# Reshaping a minibinder against a TAP-like protein

The surface in question belongs to a TAP-like protein from Brevibacillus centrosporus. It comprises a strand near the start of the chain, a helix near the end, and neighbouring loops and helices. A 66-residue minibinder covers it, laying its own third strand alongside the target's strand. All structures and outcomes here are computed predictions, not laboratory measurements.

Target: MPRVLTITLLATTNFAPDLPPMEEKVIQYFTQAAEIDWTKEEVVIAFTVGKWKVLAGSKHPFEEKRINELAVEEVKRSQNIASMNNHGLVTGGESYLVRTGEIDVPTLVIHGTEDPIIPYAHGVALAQAIGKAELLTLEGTGHELHQKDWVCIIEAISKHSIKHRNTQ

Starting binder: RRRRRFRFLASDFFGGLVGRFEAVFEFEDDEEINEEELRKELRLFFERAAAFGDVMIVLFEDDDDD

Predicted complex (target, then binder):
């Protein structure tokens, strides 16, 4: 049976009550989903790119070519669901989001200050709920994994994992 | 024989279509963590994970459960 030594949680929430809801611009964008033609791949791709634009923060430029490539992958992944009944049911790390008070290992929480779908206060609350948590704040980052944040994030994960590799 | 691993997890946002992406980096417990290799594996994971809307989780695990 594997034993978890450390955990890193990126742009996530424990869904605690009394935290800020997603920002209005996100809600407004997704209400448009009912008005597009979901049978036309290029229309769905464009909507998906617009989604990532709404979720992006102000620190880094919007990398449209890369995001378009990722949006193509996202849309193609979503089109073949005829036999799918496994949405939302996952094993592994997701169970820790439900029981954050039970996490007793060193944990790194990473969250952007301009995340409009899971506001930054969620990351702060998550880090406060976990007894051995460290918080890495991504100033100006939205709900995104921007290439210009990768070095900072990767170094933090690597250092945290090495620092705690022998902690009980 | 003890082994350690990193599990990298990403999934689609809010349970729309189920997309789950997992990558694993394993090594022997008696080895130092190869930082350069871990950075390389994280970069490879990030290339794909950016298209997933849900949380990204990294688990560092030990298979020696005494």
């Amino acid at each position: 049976m594997p034993r978890v030594l450390t955990i890193t949680l990126l742009a996530t929430t424990n869904f605690a009550p009394d935290l800020p809801p997603m920002e209005e611009k996100v809600i407004q964008y997704f209400t448009q989903a009912a008005e597009i033609d979901w049978t036309k791949e290029e229309v769905v791709i464009a909507f998906t790119v617009g989604k990532w634009k709404v979720l992006a923060g102000s620190k880094h430029p919007f990398e449209e070519k890369r995001i378009n490539e990722l949006a193509v992958e996202e849309v193609k992944r979503s089109q073949n669901i005829a036999s799918m009944n496994n949405h939302g049911l996952v094993t592994g790390g997701e169970s820790y989001l439900v029981r954050t008070g039970e996490i007793d290992v060193p944990t790194l929480v990473i969250h952007g200050t301009e995340d409009p779908i899971i506001p930054y206060a969620h990351g702060v609350a998550l880090a406060q709920a976990i007894g051995k948590a460290e918080l890495l704040t991504l100033e100006g980052t939205g709900h995104e994994l921007h290439q210009k944040d990768w070095v900072c994030i990767i170094e933090a994960i690597s250092k945290h994992s090495i620092k705690h590799r022998n902690t009980q | 024989r003890r082994r350690r691993r990193f599990r990298f997890l990403a999934s689609d946002f809010f349970g729309g279509l189920v997309g789950r992406f997992e990558a694993v980096f394993e090594f022997e417990d008696d080895e130092e963590i190869n930082e350069e290799e871990l950075r390389k594996e994280l970069r490879l994971f990030f290339e794909r994970a950016a298209a997933f809307g849900d949380v990204m989780i990294v688990l560092f695990e030990d298979d020696d459960d005494d």

Each variant changes the binder and is compared with the best design so far.

## V18P, A50E and A51L

What do three loop changes, V18P, A50E and A51L, achieve? Predicted binding is about the same, so the starting design stays. Glu50 forms a salt bridge with target Arg66, and Leu51 nestles against target Trp52 and Leu70. However, Pro18 gives up valine's contact with target His87, and the binder shifts away from several contacts with target Arg77. Gains and losses may cancel.

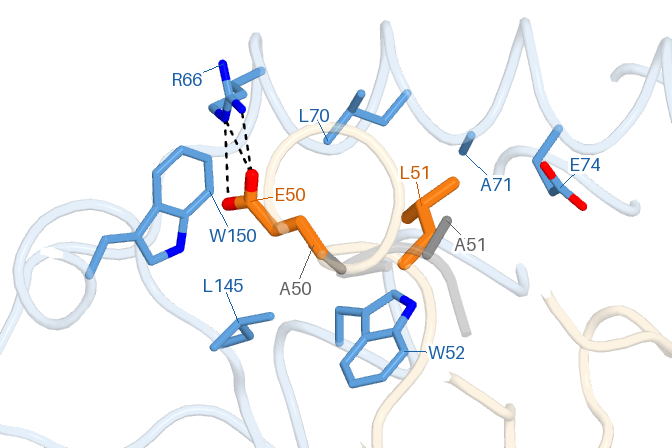
A50E and A51L near target Trp52, Arg66 and Leu70, with old side chains gray, new ones orange and target residues blue. Each close-up shows one of several predicted models, with close polar atoms joined by dashes; the description keeps to bonds found in a majority of the models.

## E32K, L42P and D62R

How does the binder respond to L42P in its helix, with E32K and D62R in loops? Predicted binding is far weaker. Pro42 loses leucine's contact with target Ile157, and proline tends to disrupt helices. Arg62 keeps its backbone pairing but brings positive charge close to target Arg3. Either could be costly, while position 32 has no lasting partner before or after.

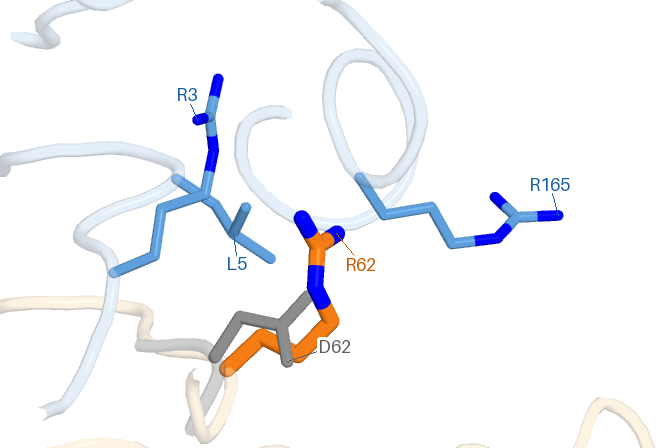
D62R with target Arg3, Leu5 and Arg165.

## A51L, G53P and F60E

What if the loop changes A51L and G53P accompany F60E in the third strand? This variant is expected to be a stronger binder and becomes the best design so far. Leu51 trades a backbone hydrogen bond to target Arg77 for contacts with Trp52 and Leu70. Pro53 settles against target Trp52, His143 and Glu144, where glycine offered little.

Glu60 abandons phenylalanine's place by target Leu5 and Ser161 and touches Pro2. The strand pairing slides by one residue, so binder Val55, Ile57 and Leu59 now bond to the target's backbone. The gain may reflect both this register and the fuller loop, but no change is tested alone.

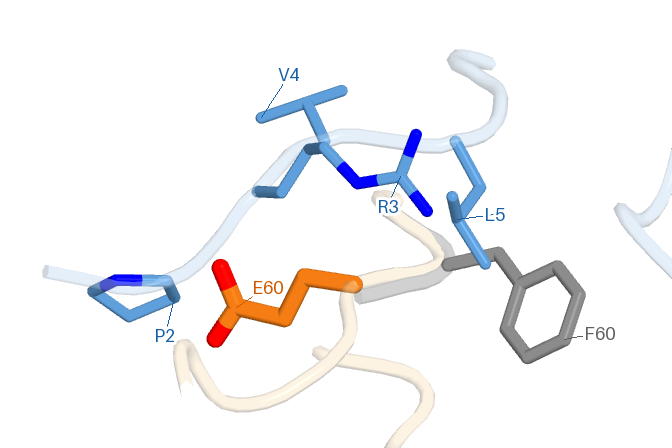
F60E near target Pro2 to Leu5, with the old binder laid onto the new pose.

## R5Y, V55S and I57Y

What follows from R5Y in the first strand and V55S and I57Y in the third? Together they are predicted to weaken binding greatly. Ser55 and Tyr57 lose the backbone bonds to target Leu10 and Thr8, and the binder moves. Tyr5 pairs with target Arg3 and Leu5 instead. Valine and isoleucine favor strands, so replacing both plausibly loosens the pairing.

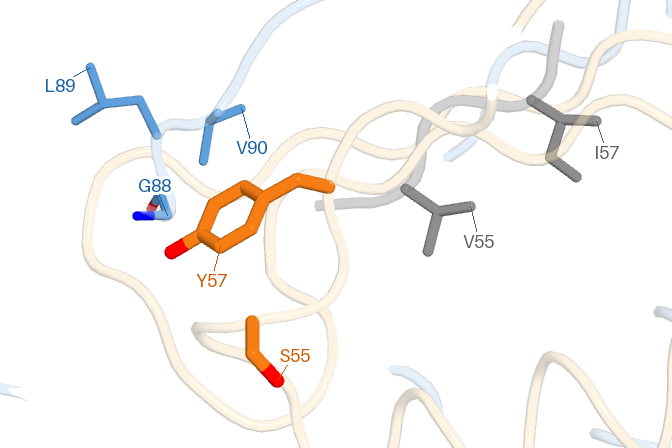
I57Y and V55S with target Gly88, Leu89 and Val90, the old binder laid onto the new pose.

## A50E, D54E and E61R

Where do A50E in the loop and D54E and E61R in the third strand lead? Predicted binding is stronger, and this is now the best design so far. Where alanine only grazed the target, Glu50 forms a salt bridge with Arg66 and lies against Leu70 and Trp150. The longer Glu54 moves its hydrogen bond from target Thr12 to His143. Arg61 loses a salt bridge with target Arg3 but keeps the backbone pairing and bonds to Asn166. Longer reach may help, although A50E also appeared in a neutral variant and cannot take the credit alone.

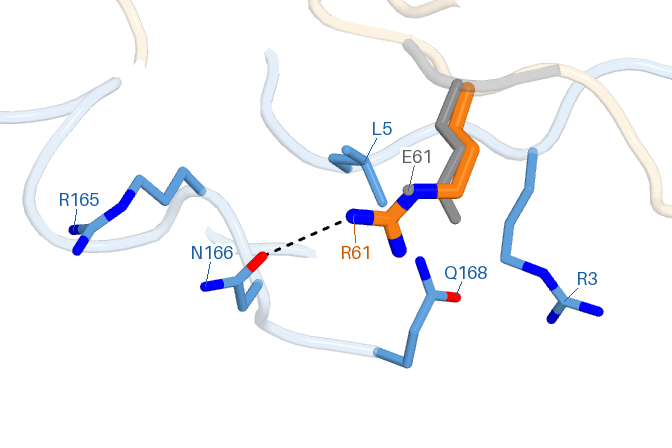
E61R with target Arg3, Leu5, Arg165 and Asn166.

## A10P, G15P and M56I

What comes of A10P in the first strand, G15P in a loop and M56I in the third strand? The set is predicted to be deleterious. Pro15 loses glycine's backbone hydrogen bond to target Lys51, perhaps because proline restricts the loop. Pro10 only brushes target Leu89, while Ile56 keeps methionine's contact with target Leu9 and adds Leu97.

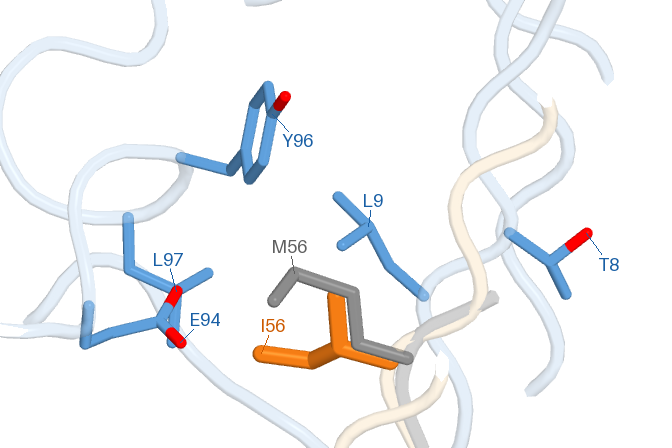
M56I with target Leu9, Tyr96 and Leu97.

## E31Q, L59M and D63P

How does L59M in the third strand fare alongside the loop changes E31Q and D63P? The result is expected to be a much weaker binder. Met59 keeps the backbone bonds but loses leucine's side-chain contacts with target Leu5 and Arg165, suggesting that shape matters as well as hydrophobicity. Position 31 remains free of the target, and position 63 still touches target Met1.

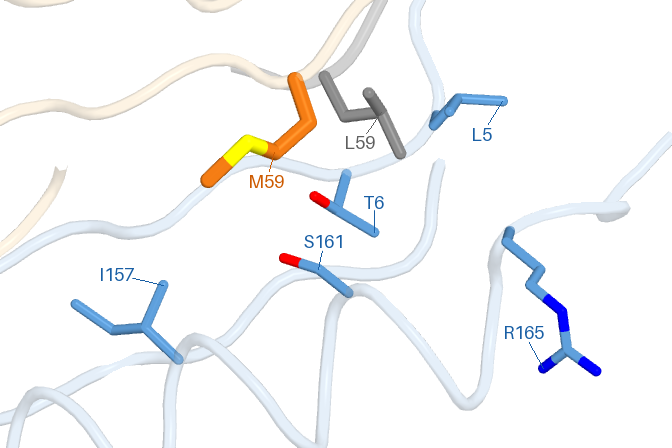
L59M with target Leu5, Thr6 and Arg165.

## L17F, F52D and L59K

What about L17F and F52D in loops, with L59K in the third strand? Predicted binding is again far weaker. Lys59 loses even the backbone bonds to target Leu5 and Thr6, and its charge probably suits this leucine site poorly. Asp52, despite its opposite charge, hardly reaches target Arg77, which phenylalanine lay against. Position 17 moves from target Glu74 to Lys51.

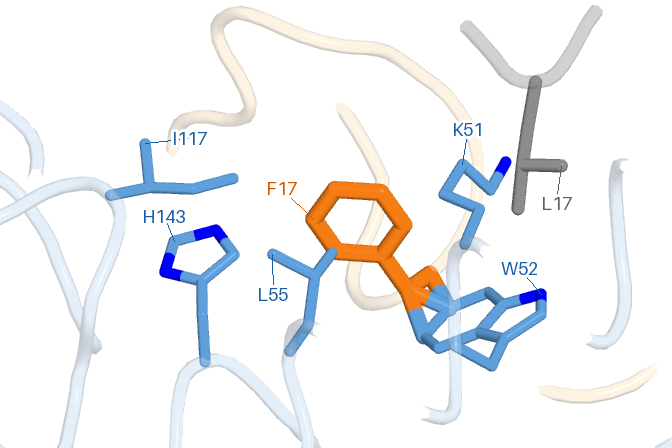
L17F with target Lys51, Trp52 and Ile117, the old binder laid onto the new pose.

## R39D, F52Q and E60Q

What happens with R39D in the helix, F52Q in the loop and E60Q in the third strand? They are predicted to weaken binding. Asp39 gains a hydrogen bond to target Ser158 but loses arginine's contact with Glu155, whose charge it now shares. Gln52 leaves target Arg77 for Trp52, and Gln60 still touches target Pro2. The departures from Glu155 and Arg77 are plausible costs.

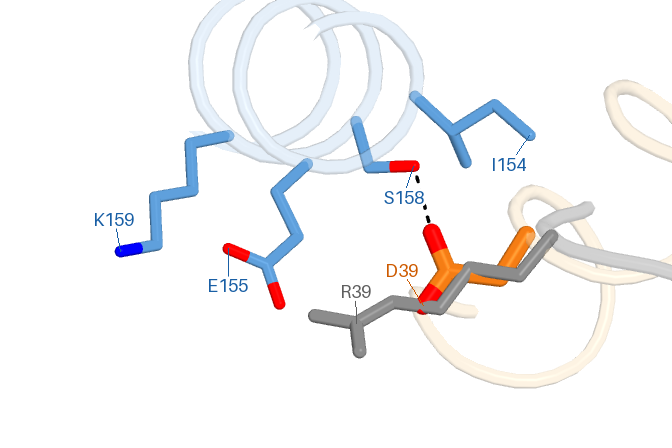
R39D with target Ile154, Glu155 and Ser158.

## F6L, L51K and E60D

How do F6L and E60D in the strands combine with L51K in the loop? They are predicted to be very harmful, and the binder sits differently. Lys51 gives up target Trp52, Leu70 and Glu74, making a backbone hydrogen bond to Arg77 instead. That largely hydrophobic patch probably suits leucine better. The smaller Leu6 and Asp60 lose target Ser161 and Pro2, respectively.

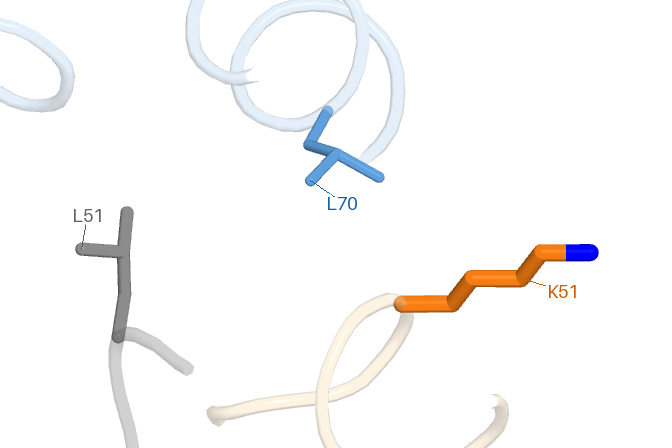
L51K with target Leu70, the old binder laid onto the new pose.

## R4K, F6L and R61I

What is the effect of three strand changes, R4K, F6L and R61I? This variant is expected to be a weaker binder. Lys4 sits more firmly against target Leu5, but Leu6 again misses target Ser161. Ile61 preserves the pairing with target Arg3, yet its nonpolar side chain cannot replace arginine's hydrogen bond to Asn166. Either loss might contribute.

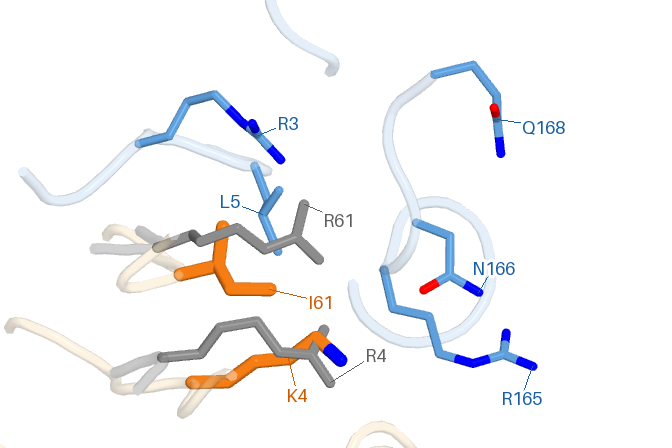
R61I and R4K with target Arg3, Leu5, Arg165 and Asn166.

## F6Y, F21Y and L38I

What do the conservative changes F6Y and F21Y in strands and L38I in the helix bring? Predicted binding is much weaker. Tyr6 leaves target Ser161 for Leu5, Arg165 and a hydrogen bond to Asn166. Tyr21 loses target Arg77, while Ile38 keeps target Ser158 and adds Ile162. The binder shifts, and these local exchanges do not readily explain so large a drop.

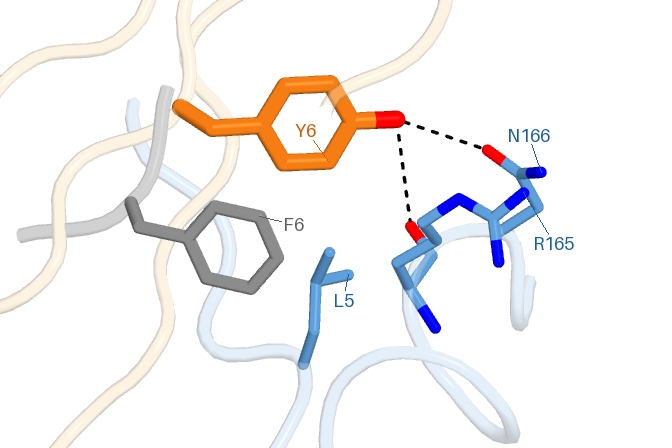
F6Y with target Leu5, Arg165 and Asn166, the old binder laid onto the new pose.

## R5H, E54A and D63E

How do the strand changes R5H and E54A play out with D63E in the tail? They are predicted to be strongly deleterious. Ala54 cannot make glutamate's hydrogen bond to target His143, which may help anchor this end of the strand. His5 loses only a faint contact with target Pro2. Glu63 gains a salt bridge with target Arg3, evidently without compensating.

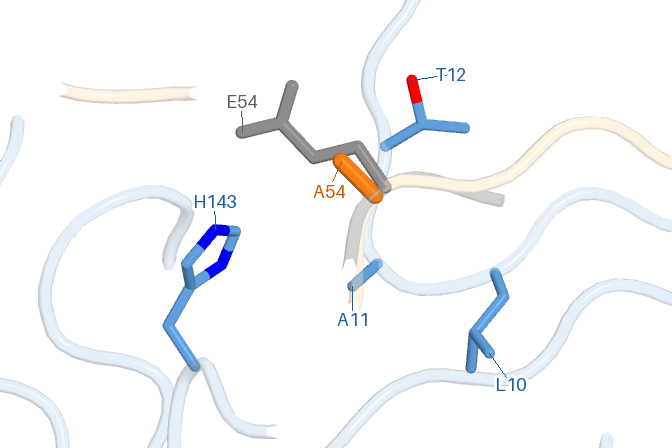
E54A with target Leu10, Ala11, Thr12 and His143.

## F6W, R43T and F52I

What results from F6W in the first strand, R43T in the helix and F52I in the loop? Predicted binding is weaker. Trp6 loses target Ser161 and Ile52 loses target Arg77, while position 43 remains marginal. Aspartate, glutamine and isoleucine at 52 have all let go of that arginine, suggesting that a flat aromatic face suits it, though each came with other changes.

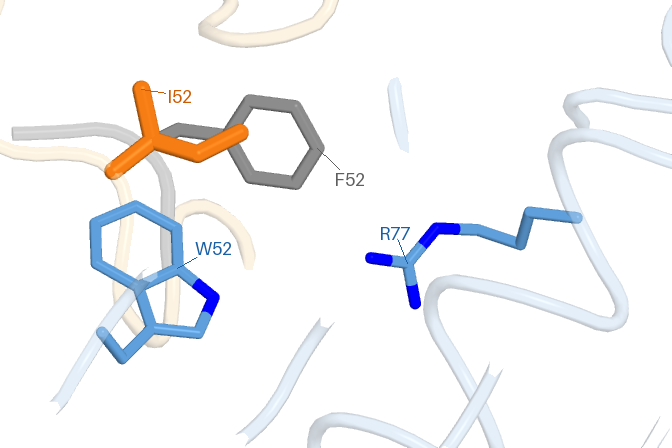
F52I with target Trp52 and Arg77.

## V18T, E35R and R43K

What do V18T in a loop and E35R and R43K in the helix do? They are predicted to be neutral overall, and are not kept. Arg35 retains contact with target Ile162 and adds a salt bridge with Glu155, which may be worth little if exposed to water. Positions 18 and 43 have little hold on the target either way.

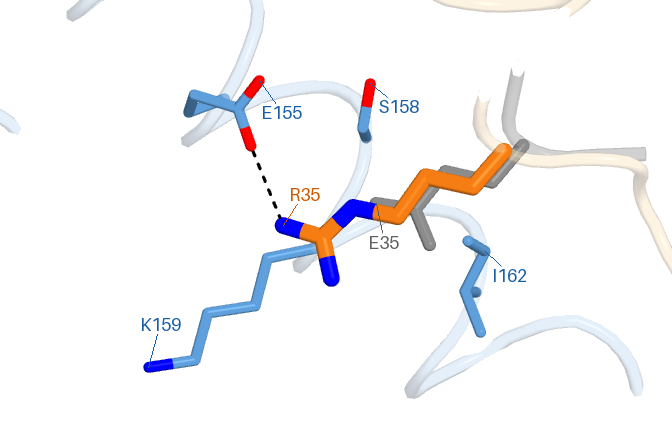
E35R with target Glu155, Ser158 and Ile162.

## F46I, P53Y and I57Y

What happens when F46I in the helix meets P53Y in the loop and I57Y in the third strand? The combination is predicted to weaken binding sharply. Ile46 loses phenylalanine's contact with target Ile153. Tyr53 hydrogen-bonds to target Lys51 and His143, while binder Glu54 loses its own bond to His143. Tyr57 keeps its strand pairing this time and bonds to target Ser161. The bulky tyrosines may displace better interactions, or Ile46 may underfill its site.

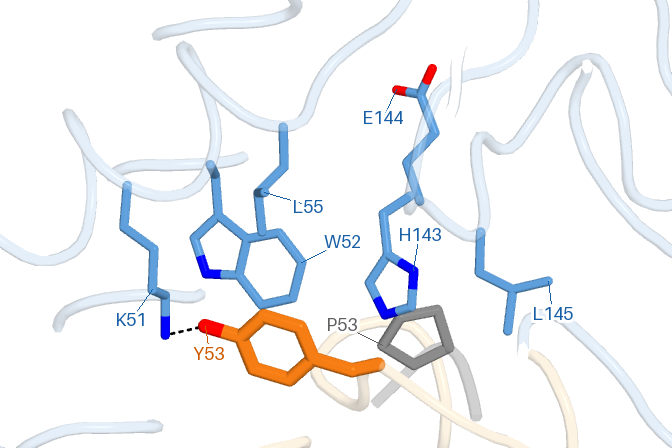
P53Y with target Lys51, Trp52 and His143.

## What this target wants from a binder

The best design overall carries A50E, A51L, G53P, D54E, F60E and E61R. Its predicted binding is far stronger than the starting design's, and its interface is modelled with confidence.

Final binder: RRRRRFRFLASDFFGGLVGRFEAVFEFEDDEEINEEELRKELRLFFERAELFPEVMIVLERDDDDD

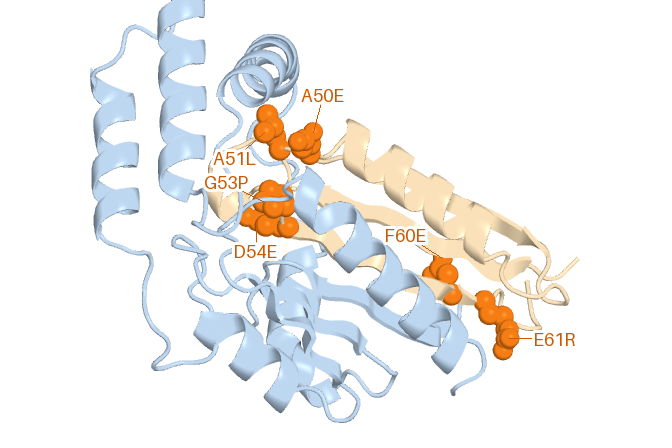
The final complex, with the target pale blue, the binder pale orange and side chains that differ from the start as orange spheres.

The predictions favor a binder strand paired with the target's from Arg3 to Leu10, using hydrophobic Val55, Ile57 and Leu59, flanked by Glu54 bonding to target His143 and Arg61 to target Asn166. In the helix, they favor hydrophobic Leu42 and Phe46 against the target patch around Trp150, Ile154 and Ile157. In the following loop, they favor acidic Glu50 beside target Arg66, Leu51 and compact Pro53 against target Trp52, and aromatic Phe52 against target Arg77. Phe6 near target Ser161 is also worth keeping.

Because changes came in groups, these preferences are inferences. The predictions argue against proline in the helix or at position 15, lysine at 51 or 59, tyrosine at 57, and trading established contacts for new hydrogen bonds or salt bridges.